# Antibody variants against HicA

The target is the HicA protein from Gammaproteobacteria: MSKIDKVIQKMRDNPRDWKLDSLEVIAKRFDIQVRKSGGSHAVFMHKDSNIVVTIPAKRPIKAVYIYQFLVLLDDIGA

The starting antibody Fv, with heavy (HC) and light (LC) chains each numbered sequentially: VH: EVQLVQSGAEVKKPGASVKVSCKASGYNFKYYPYHWVRQAPGQGLEWIGYIFPYAGLTTYRRKFQGRVTMTADTSTSTVYMELSSLRSEDTAVYYCARDLTVSYAFIALAYWGQGTLVTVSS VL: DVQVTQSPSSLSASVGDRVTITCRSSQSITDSDGIKYLSWYLHKPGKAPQLLIYEASNRASGVPDRFSGSGSGTDFTLTISSLQPEDFATYYCQQSYDPILTFGQGTKVEIK

This is the structural model for those sequences.
């Protein structure tokens, strides 16, 4: 199990208190495009998925957004 | 197309319970929160709560806590809302609804079931 | 819980009229990221509610351009630029700033 796979498993076990930087690291590994909208939001999308996840840059990231990010990972087979 | 099909009308006596079903069409059912909204005769829309099957999360409006239970069955793509200790004031049309898109920055209920009339009378 | 209050509670109007409905929240429902947690719905007896506007100003798919939304903070407006016969209905605003959703009490638009 890779270091990234262990991080994702931790996220699945507890979706609380994650930082946007951690999501961006995971996104890079899986070729998920990340666009930042004026510094207030990050938009995550992947060419093989119709799921688009928009996450406010505000800390802490609410668990509902972490669940949505995990939904994107599941849809692309990560 | 996203479709939400609800169970049929129910007539109940005060003190009984009712369980309304809402079947989502064959899609990634568990990825979306499902909301329940009711409208009593002559009244406005009233949000009851939601269930998010992927996360196993429920949230209920305080007024309904202790009387409402929402469950989901992923094998049948169906959500349920059970309301107990029924009173005449619970007479209403009950709707299930789903969010507009997979982008959950806000909640906008774009897909609605046809509604289920629940009548509570002695 | 965040409450939203609509004004007016009812109105009478003629086909072709410009109609404005306001929705005021008990606290700001525009977050620091600029997200506006306000949606508008149309509801006719015997039918399910229909989403008109989401995120304060975006029209849902299939909604005619005579419907527009605006506002931020605590004050939001739905405008129907030229009322049509099919627009006689009750209109609801809905906030979702907190995981608890609340609807306004509704505005009934009746034919004069």
């Amino acid at each position: 199990m890779s270091k990234i796979d262990k991080v994702i498993q931790k996220m699945r076990d507890n979706p609380r208190d994650w930082k946007l930087d951690s999501l961006e690291v995971i996104a890079k590994r899986f070729d998920i495009q990340v666009r930042k909208s004026g510094g207030s939001h990050a938009v995550f999308m992947h060419k093989d998925s119709n799921i688009v996840v928009t996450i406010p840059a505000k800390r802490p990231i609410k668990a509902v957004y972490i669940y949505q990010f995990l939904v994107l990972l599941d849809d692309i087979g990560a | 197309e996203v479709q939400l099909v609800q169970s049929g009308a129910e007539v109940k006596k005060p003190g009984a319970s009712v369980k309304v079903s809402c079947k989502a069409s064959g899609y990634n059912f568990k990825y979306y929160p499902y909301h329940w909204v009711r409208q009593a005769p002559g009244q406005g829309l009233e949000w009851i709560g939601y269930i998010f099957p992927y996360a196993g999360l429920t949230t209920y409006r305080r007024k309904f806590q202790g009387r409402v239970t929402m469950t989901a069955d992923t094998s049948t793509s169906t959500v349920y809302m059970e309301l107990s200790s029924l009173r005449s004031e619970d007479t209403a049309v009950y709707y299930c609804a789903r969010d507009l898109t997979v982008s959950y920055a806000f909640i906008a209920l774009a897909y609605w079931g046809q509604g289920t009339l629940v009548t509570v009378s002695s | 819980d965040v409450q939203v209050t609509q004004s007016p509670s009812s109105l009478s109007a003629s086909v072709g009229d410009r109609v404005t409905i306001t929705c005021r929240s008990s606290q700001s429902i525009t977050d620091s990221d600029g997200i506006k947690y306000l949606s508008w719905y149309l509801h006719k007896p015997g039918k399910a509610p229909q989403l008109l506007i989401y995120e304060a100003s975006n029209r849902a798919s299939g909604v005619p351009d005579r419907f527009s939304g605006s506002g931020s903070g605590t004050d939001f407006t739905l405008t129907i630029s030229s009322l049509q016969p099919e627009d006689f209905a009750t209109y609801y605003c809905q906030q979702s700033y907190d995981p608890i959703l609340t609807f306004g009490q509704g505005t009934k638009v009746e034919i004069k």

All structures and binding outcomes here come from computation, not from measurement.

## CDR-H1 and CDR-L3

Step 1. A quick pass on HC K30->T predicts that it helps binding. The starting design has no reliable placement on HicA, and the new threonine in CDR-H1 makes no lasting contact with the target, so the contacts do not explain the gain. The variant becomes the running best.

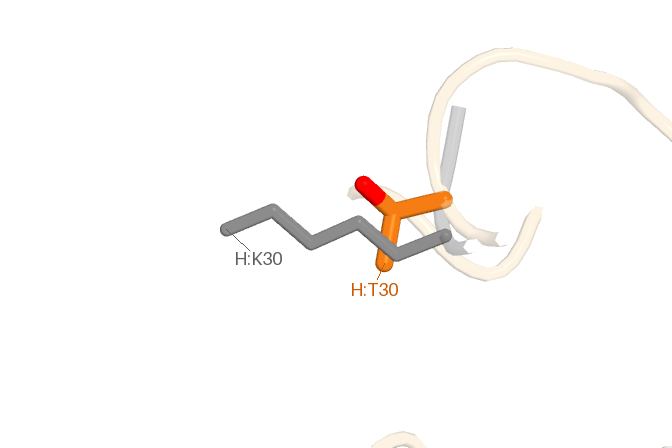
HC K30->T, with the old side chain gray and the new one orange; target residues, blue in close-ups, are too distant to appear here. Throughout, dashed lines are the polar contacts of just the one model drawn; only those that persist from model to model count as bonds in the text.

Step 2. The LC D98->L variant's predicted grip on the target is far looser than before. The aspartate in CDR-L3 only grazes target K62, yet with leucine the antibody finds no convincing position. A negative charge near that lysine may matter more than the light contact suggests. LC D98 stays.

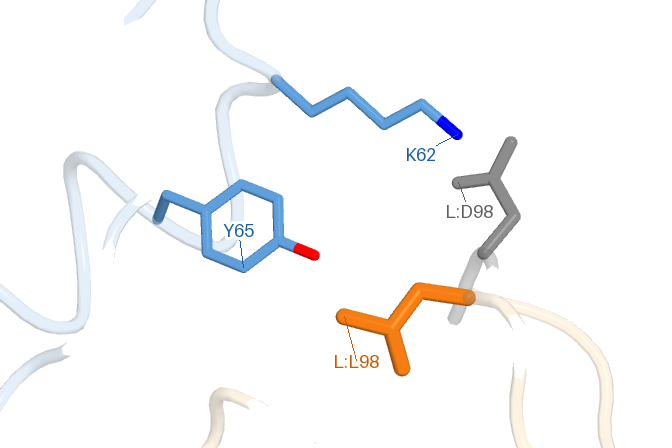
LC D98->L beside target K62 and Y65.

## CDR-H2 and the target's helical face

Step 3. HC F52->L is predicted to render the antibody far less potent at binding than the running best. The phenylalanine in CDR-H2 rests against target V64, Y67, Q68 and V71, along one side of a helix, whereas the variant has no dependable bound arrangement. Leucine is also hydrophobic, so the breadth of the flat ring probably matters. HC F52 stays.

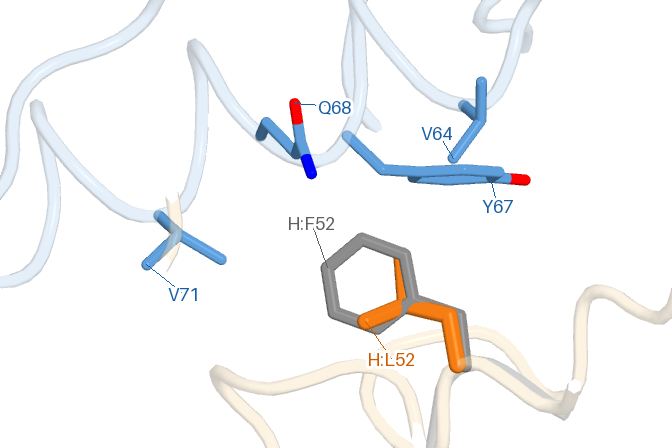
HC F52->L beside target V64, Y67, Q68 and V71.

Step 4. On a quick computed pass, HC Y54->K with HC Y104->W seems to hurt binding badly. In CDR-H2, HC Y54 hydrogen-bonds to target R12 and D74 and lies against Y67, L70, V71 and D74. In CDR-H3, HC Y104 leans on target Q68. The variant cannot be placed reliably and is dropped. Lysine lacks the ring and may repel target R12, while tryptophan may be too bulky, but the effects cannot be separated.

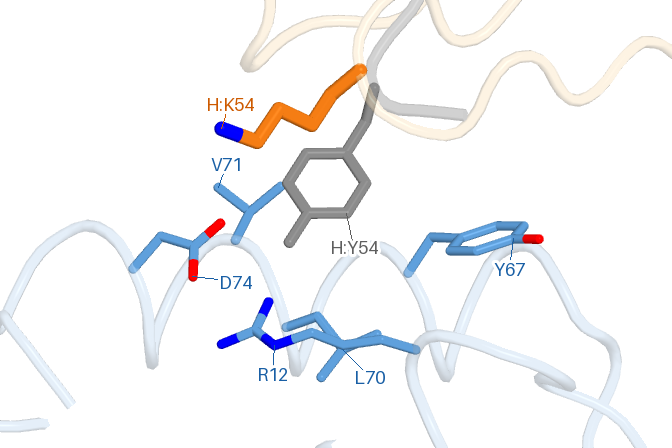
HC Y54->K, overlaid on the earlier pose, with target R12, Y67, L70, V71 and D74.

Step 5. With HC Y54->A and HC A55->G, the modelled grip is far looser. Alanine removes the tyrosine's ring and hydroxyl, and glycine removes the methyl group with which HC A55 meets target Y67. No clear binding geometry remains, plausibly because CDR-H2 loses contact surface and gains flexibility. Neither mutation is kept.

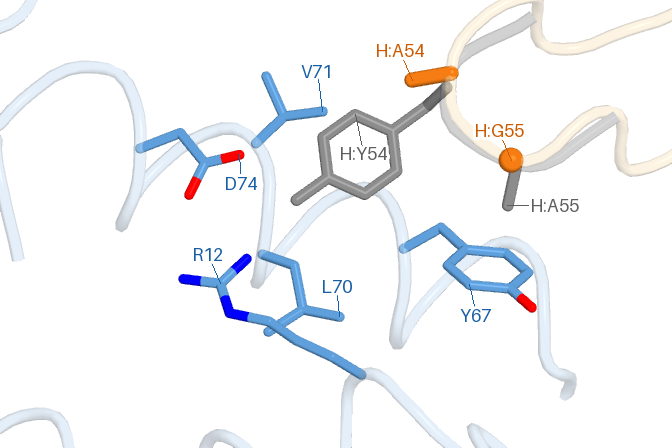
HC Y54->A and HC A55->G, overlaid on the earlier pose, with target R12, Y67, L70, V71 and D74.

Step 6. HC F52->M with HC Y54->I is expected to make a far less potent binder than the running best. Both CDR-H2 rings on the helix disappear, along with the hydroxyl suited to target R12 and D74, and the antibody has no settled position. Hydrophobic character alone again seems insufficient. The pair is discarded.

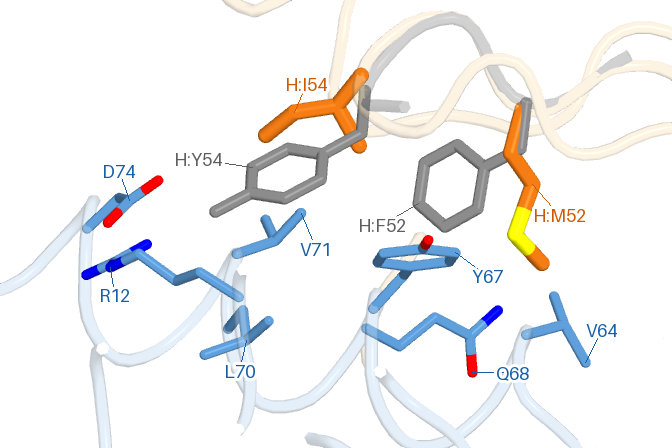
HC F52->M and HC Y54->I, overlaid on the earlier pose, with target R12, V64, Y67, Q68, L70, V71 and D74.

## CDR-L1 and the heavy-chain aromatics

Step 7. A quick look at HC Y54->F with LC D31->W predicts a large loss of binding. Phenylalanine keeps the ring but cannot offer side-chain hydrogen bonds to target R12 and D74. In CDR-L1, bulky tryptophan replaces an aspartate that hydrogen-bonds to target H41. Either change could explain why no trustworthy complex emerges, and both are dropped.

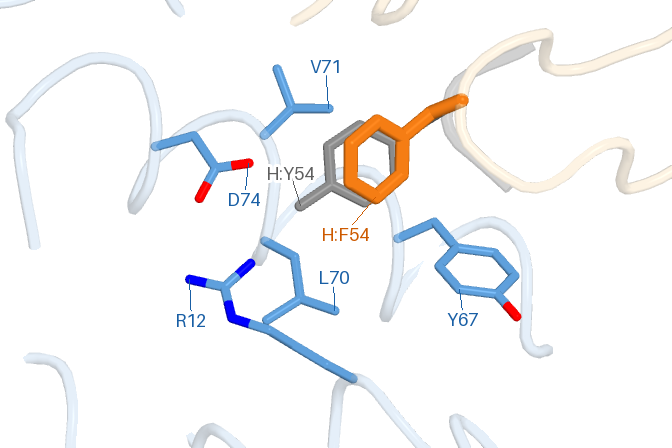
HC Y54->F, overlaid on the earlier pose, with target R12, Y67, L70, V71 and D74.

Step 8. The variant with HC Y31->Q and LC D33->T has a far looser predicted grip. HC Y31, in CDR-H1, covers target I51, V71 and D75 and hydrogen-bonds to D75. LC D33, in CDR-L1, nestles against target loop residues G38 and S40, hydrogen-bonding to S40 through both backbone and side chain, and to the backbone of H41. The variant has no well-defined placement, perhaps for want of the ring, the carboxylate or both. The running best stands.

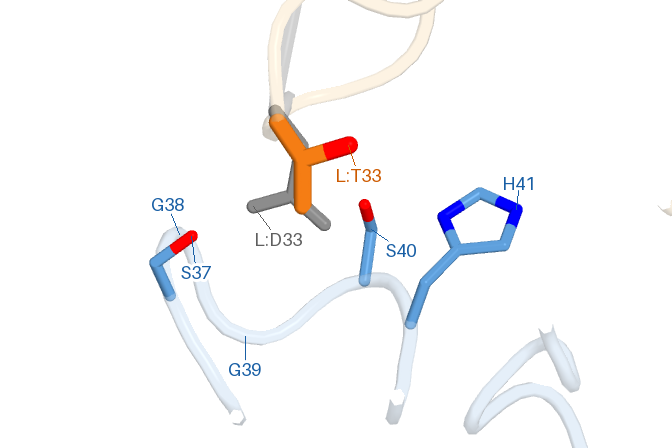
LC D33->T, overlaid on the earlier pose, with the target stretch from S37 to H41.

Step 9. LC D33->H alone is predicted to leave the antibody less potent at binding. Histidine touches target S37 and hydrogen-bonds to the backbones of S37 and G38, but the bonds to target S40 and H41 vanish. HC F52 also loses target V71. A compact carboxylate, good at accepting hydrogen bonds, seems to fit this loop better, and LC D33 stays.

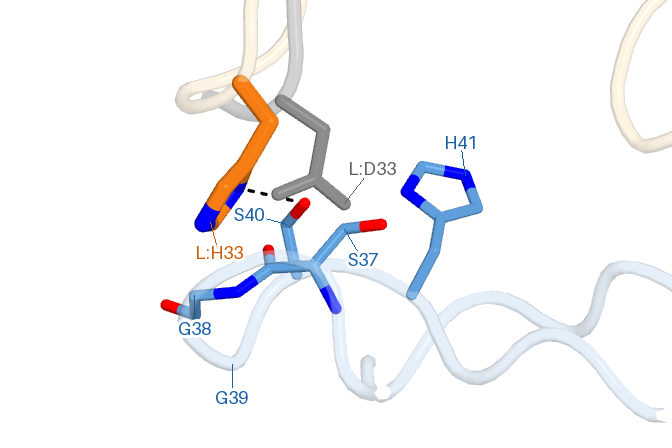
LC D33->H beside target S37, G38, G39, S40 and H41.

Step 10. On a quick computed pass, HC Y31->R with HC F52->R seems to hurt binding severely. Two rings that share target V71 become flexible, charged side chains, and the bound arrangement becomes uncertain. Burying charge against target I51, V64 and V71 is probably costly. Neither arginine is kept.

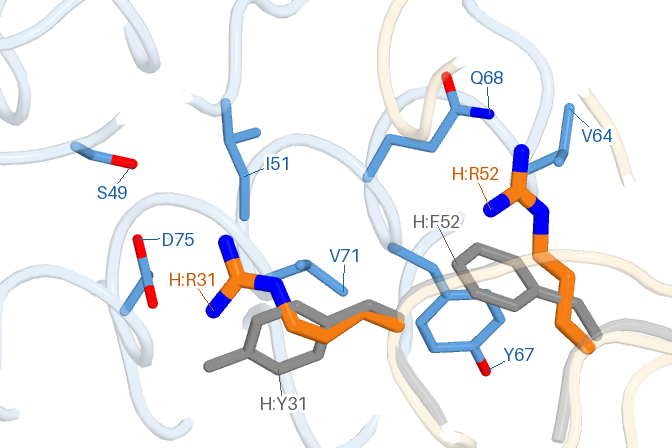
HC Y31->R and HC F52->R, overlaid on the earlier pose, with target I51, V64, Y67, Q68, V71 and D75.

Step 11. With HC Y31->K and LC D33->E, the modelled grip is far looser than before, and no reliable complex forms. Lysine could pair with target D75 but lacks the flat surface that tyrosine offers I51 and V71. Glutamate keeps the charge, yet its extra carbon may misalign the bonds to target S40 and H41. Either may be responsible, and both are dropped.

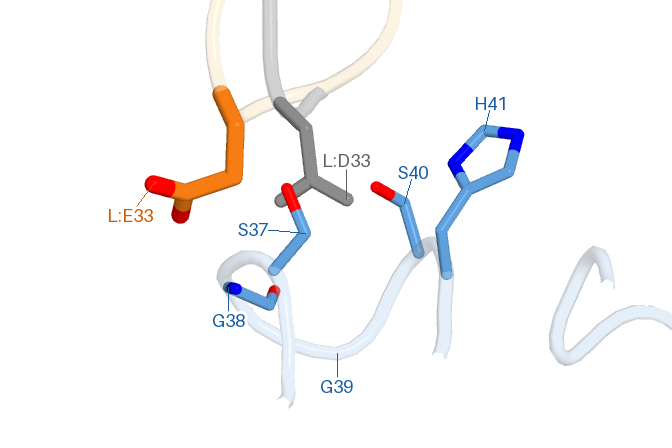
LC D33->E beside the target stretch from S37 to H41.

Step 12. LC D31->R with LC Y37->L is expected to leave the antibody about as potent at binding as the running best. In CDR-L1, the aspartate's hydrogen bond and the tyrosine's faint contact, both with target H41, disappear. Arginine only brushes target T54, and leucine has no consistent partner.

The antibody shifts: HC F106 gains target V64, while HC F52 loses target V71, HC A105 loses target T54 and LC D33 no longer lies against target G38. The two original residues thus appear replaceable, at least together, but the running best is unchanged.

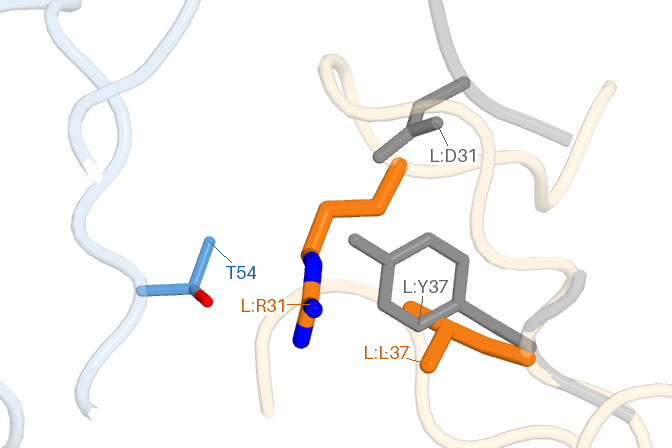
LC D31->R and LC Y37->L with target T54, the old binder overlaid on the new pose.

## CDR-H3 and CDR-L3

Step 13. A quick pass on HC Y104->S with HC A105->P predicts little change in binding. In CDR-H3, serine gives up the tyrosine's contact with target Q68 and just reaches T54. Proline extends the alanine's contact with target T54 to H41, P56 and Y65. Nearby, HC S103 gains contact with target V52 and backbone-mediated hydrogen bonds with V52 and T54. Gains and losses may cancel, and the pair is not adopted.

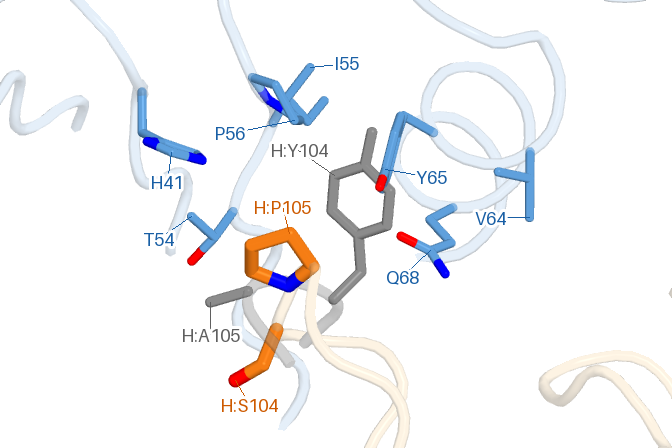
HC Y104->S and HC A105->P among target H41, T54, P56, Y65 and Q68.

Step 14. The variant with HC Y104->S and LC P99->D has a far tighter predicted grip. In CDR-L3, proline simply rests on target K62, whereas aspartate forms a salt bridge with it and hydrogen-bonds to target Y65. HC S104 again trades target Q68 for a graze of T54. The backbone of HC V102 now bonds to target Q68, and HC S103 meets target V53 and bonds to the T54 backbone, although HC F52 loses target V71 and HC A105 loses target T54.

The smaller serine may let CDR-H3 settle closer while the aspartate adds polar pairing. Neither mutation is tested alone, and both enter the running best.

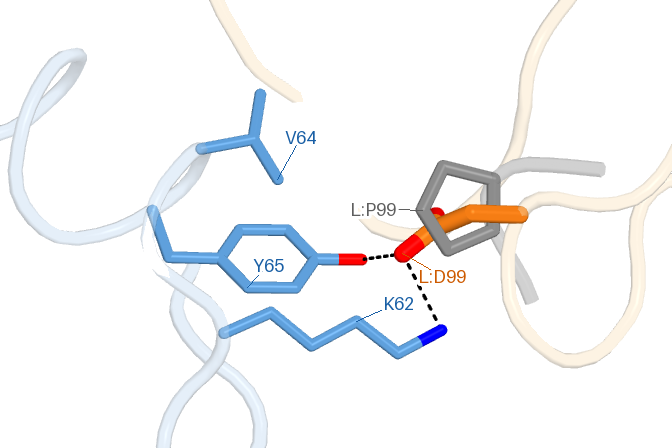
LC P99->D beside target K62, V64 and Y65.

Step 15. HC Y34->I with LC D99->Y is predicted to render the antibody more potent at binding than the running best. LC Y99 exchanges the aspartate's bonds to target K62 and Y65 for packing against V64 and Y65 and a hydrogen bond to Q68. HC position 34, in CDR-H1, has no persistent target contact before or after. Elsewhere, HC F52 regains target V71, LC D31 meets target S40 and LC S32 bonds to the target G38 backbone, while HC A105 loses target H41.

Another ring on the helix may outweigh the salt bridge, though the isoleucine could contribute indirectly. Both mutations carry forward.

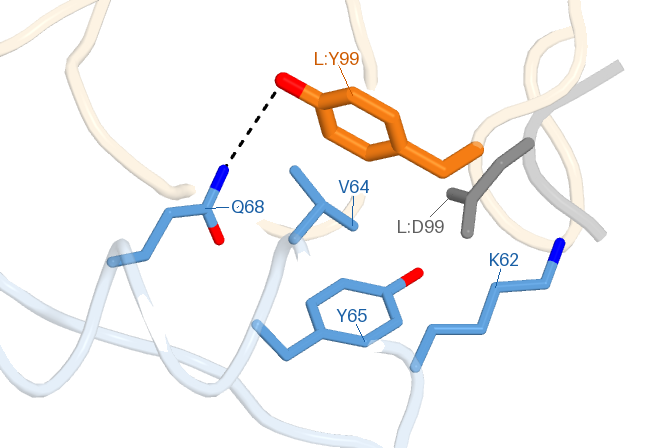
LC D99->Y beside target K62, V64, Y65 and Q68.

## Both ends of the target helix

Step 16. On a quick computed pass, HC Y31->H with LC Y99->A seems to hurt binding greatly. Histidine keeps target V71 but loses I51 and D75. Alanine scarcely reaches target V64 and Y65 and loses the bond to Q68. HC S103 gains a hydrogen bond to the target V52 backbone, apparently too little to offset thinner packing at both sites. Both tyrosines stay.

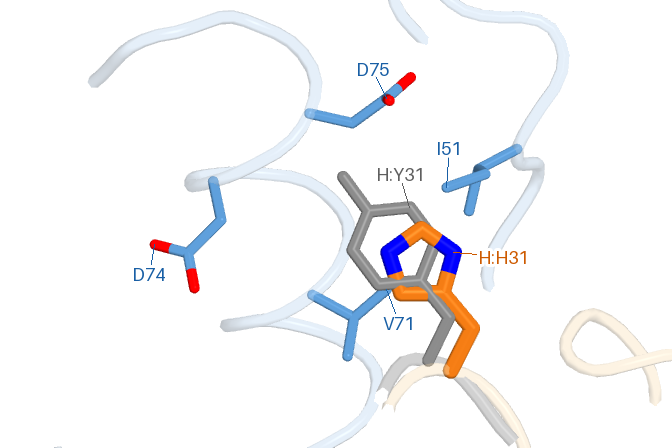
HC Y31->H beside target I51, V71, D74 and D75.

Step 17. With HC Y31->R and HC L57->D, the modelled grip is looser than before. Arginine keeps target V71 and D75 and forms a salt bridge with D75, but loses I51. In CDR-H2, leucine covers target A63, V64 and Y67, whereas aspartate reaches only Y67. HC F52 loses target V71, and HC S103 gains a bond to the target V52 backbone. The new polar contacts seem not to repay the lost hydrophobic ones, and the pair is dropped.

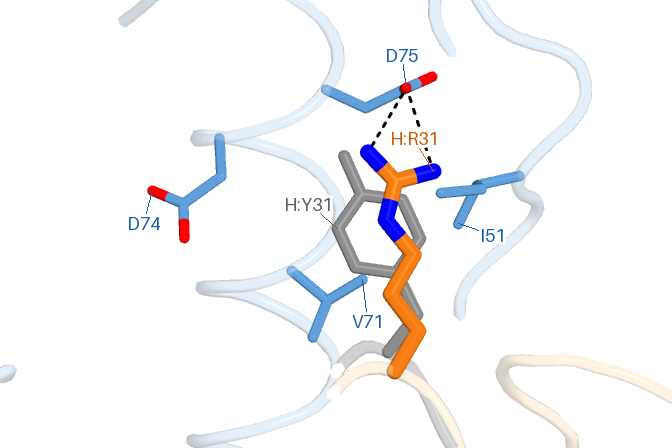
HC Y31->R beside target I51, V71, D74 and D75.

## The whole interface

The best design overall comes from step 15. It carries HC K30->T, HC Y34->I, HC Y104->S and LC P99->Y, and is predicted to bind far better than the start.

Its sequence: VH: EVQLVQSGAEVKKPGASVKVSCKASGYNFTYYPIHWVRQAPGQGLEWIGYIFPYAGLTTYRRKFQGRVTMTADTSTSTVYMELSSLRSEDTAVYYCARDLTVSSAFIALAYWGQGTLVTVSS VL: DVQVTQSPSSLSASVGDRVTITCRSSQSITDSDGIKYLSWYLHKPGKAPQLLIYEASNRASGVPDRFSGSGSGTDFTLTISSLQPEDFATYYCQQSYDYILTFGQGTKVEIK

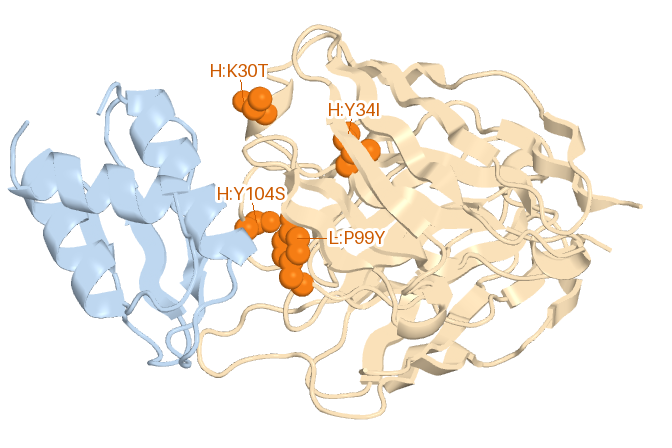
The final complex, with the target pale blue, the binder pale orange and side chains that differ from the start as orange spheres.

On the target helix from A63 to D75, the predictions favor aromatic packing backed by hydrogen bonds. That means phenylalanine at HC 52 and tyrosines at HC 31, HC 54 and LC 99, which bond respectively to target D75, to R12 and D74, and to Q68. HC Y50 and the nonpolar HC A55 and HC L57 complete this surface. Only HC F52 is tested alone, so its case is the clearest.

Around target G38 to H41, they favor a short carboxylate at LC 33, supported by LC S32, while LC D31 and LC Y37 appear more negotiable. They also favor aspartate at LC 98, which forms a salt bridge with target K62 in the final model. In CDR-H3, a small serine at HC 104 accompanies hydrogen bonds from HC V102 to target Q68 and from HC S103 to target T54 and Q68. Threonine is preferred to lysine at HC 30, for reasons the contacts do not reveal.

The predictions argue against replacing the helix-facing rings with small, aliphatic or charged side chains, against reshaping LC D33 or making LC 98 hydrophobic, and against giving up hydrophobic coverage merely to gain a salt bridge.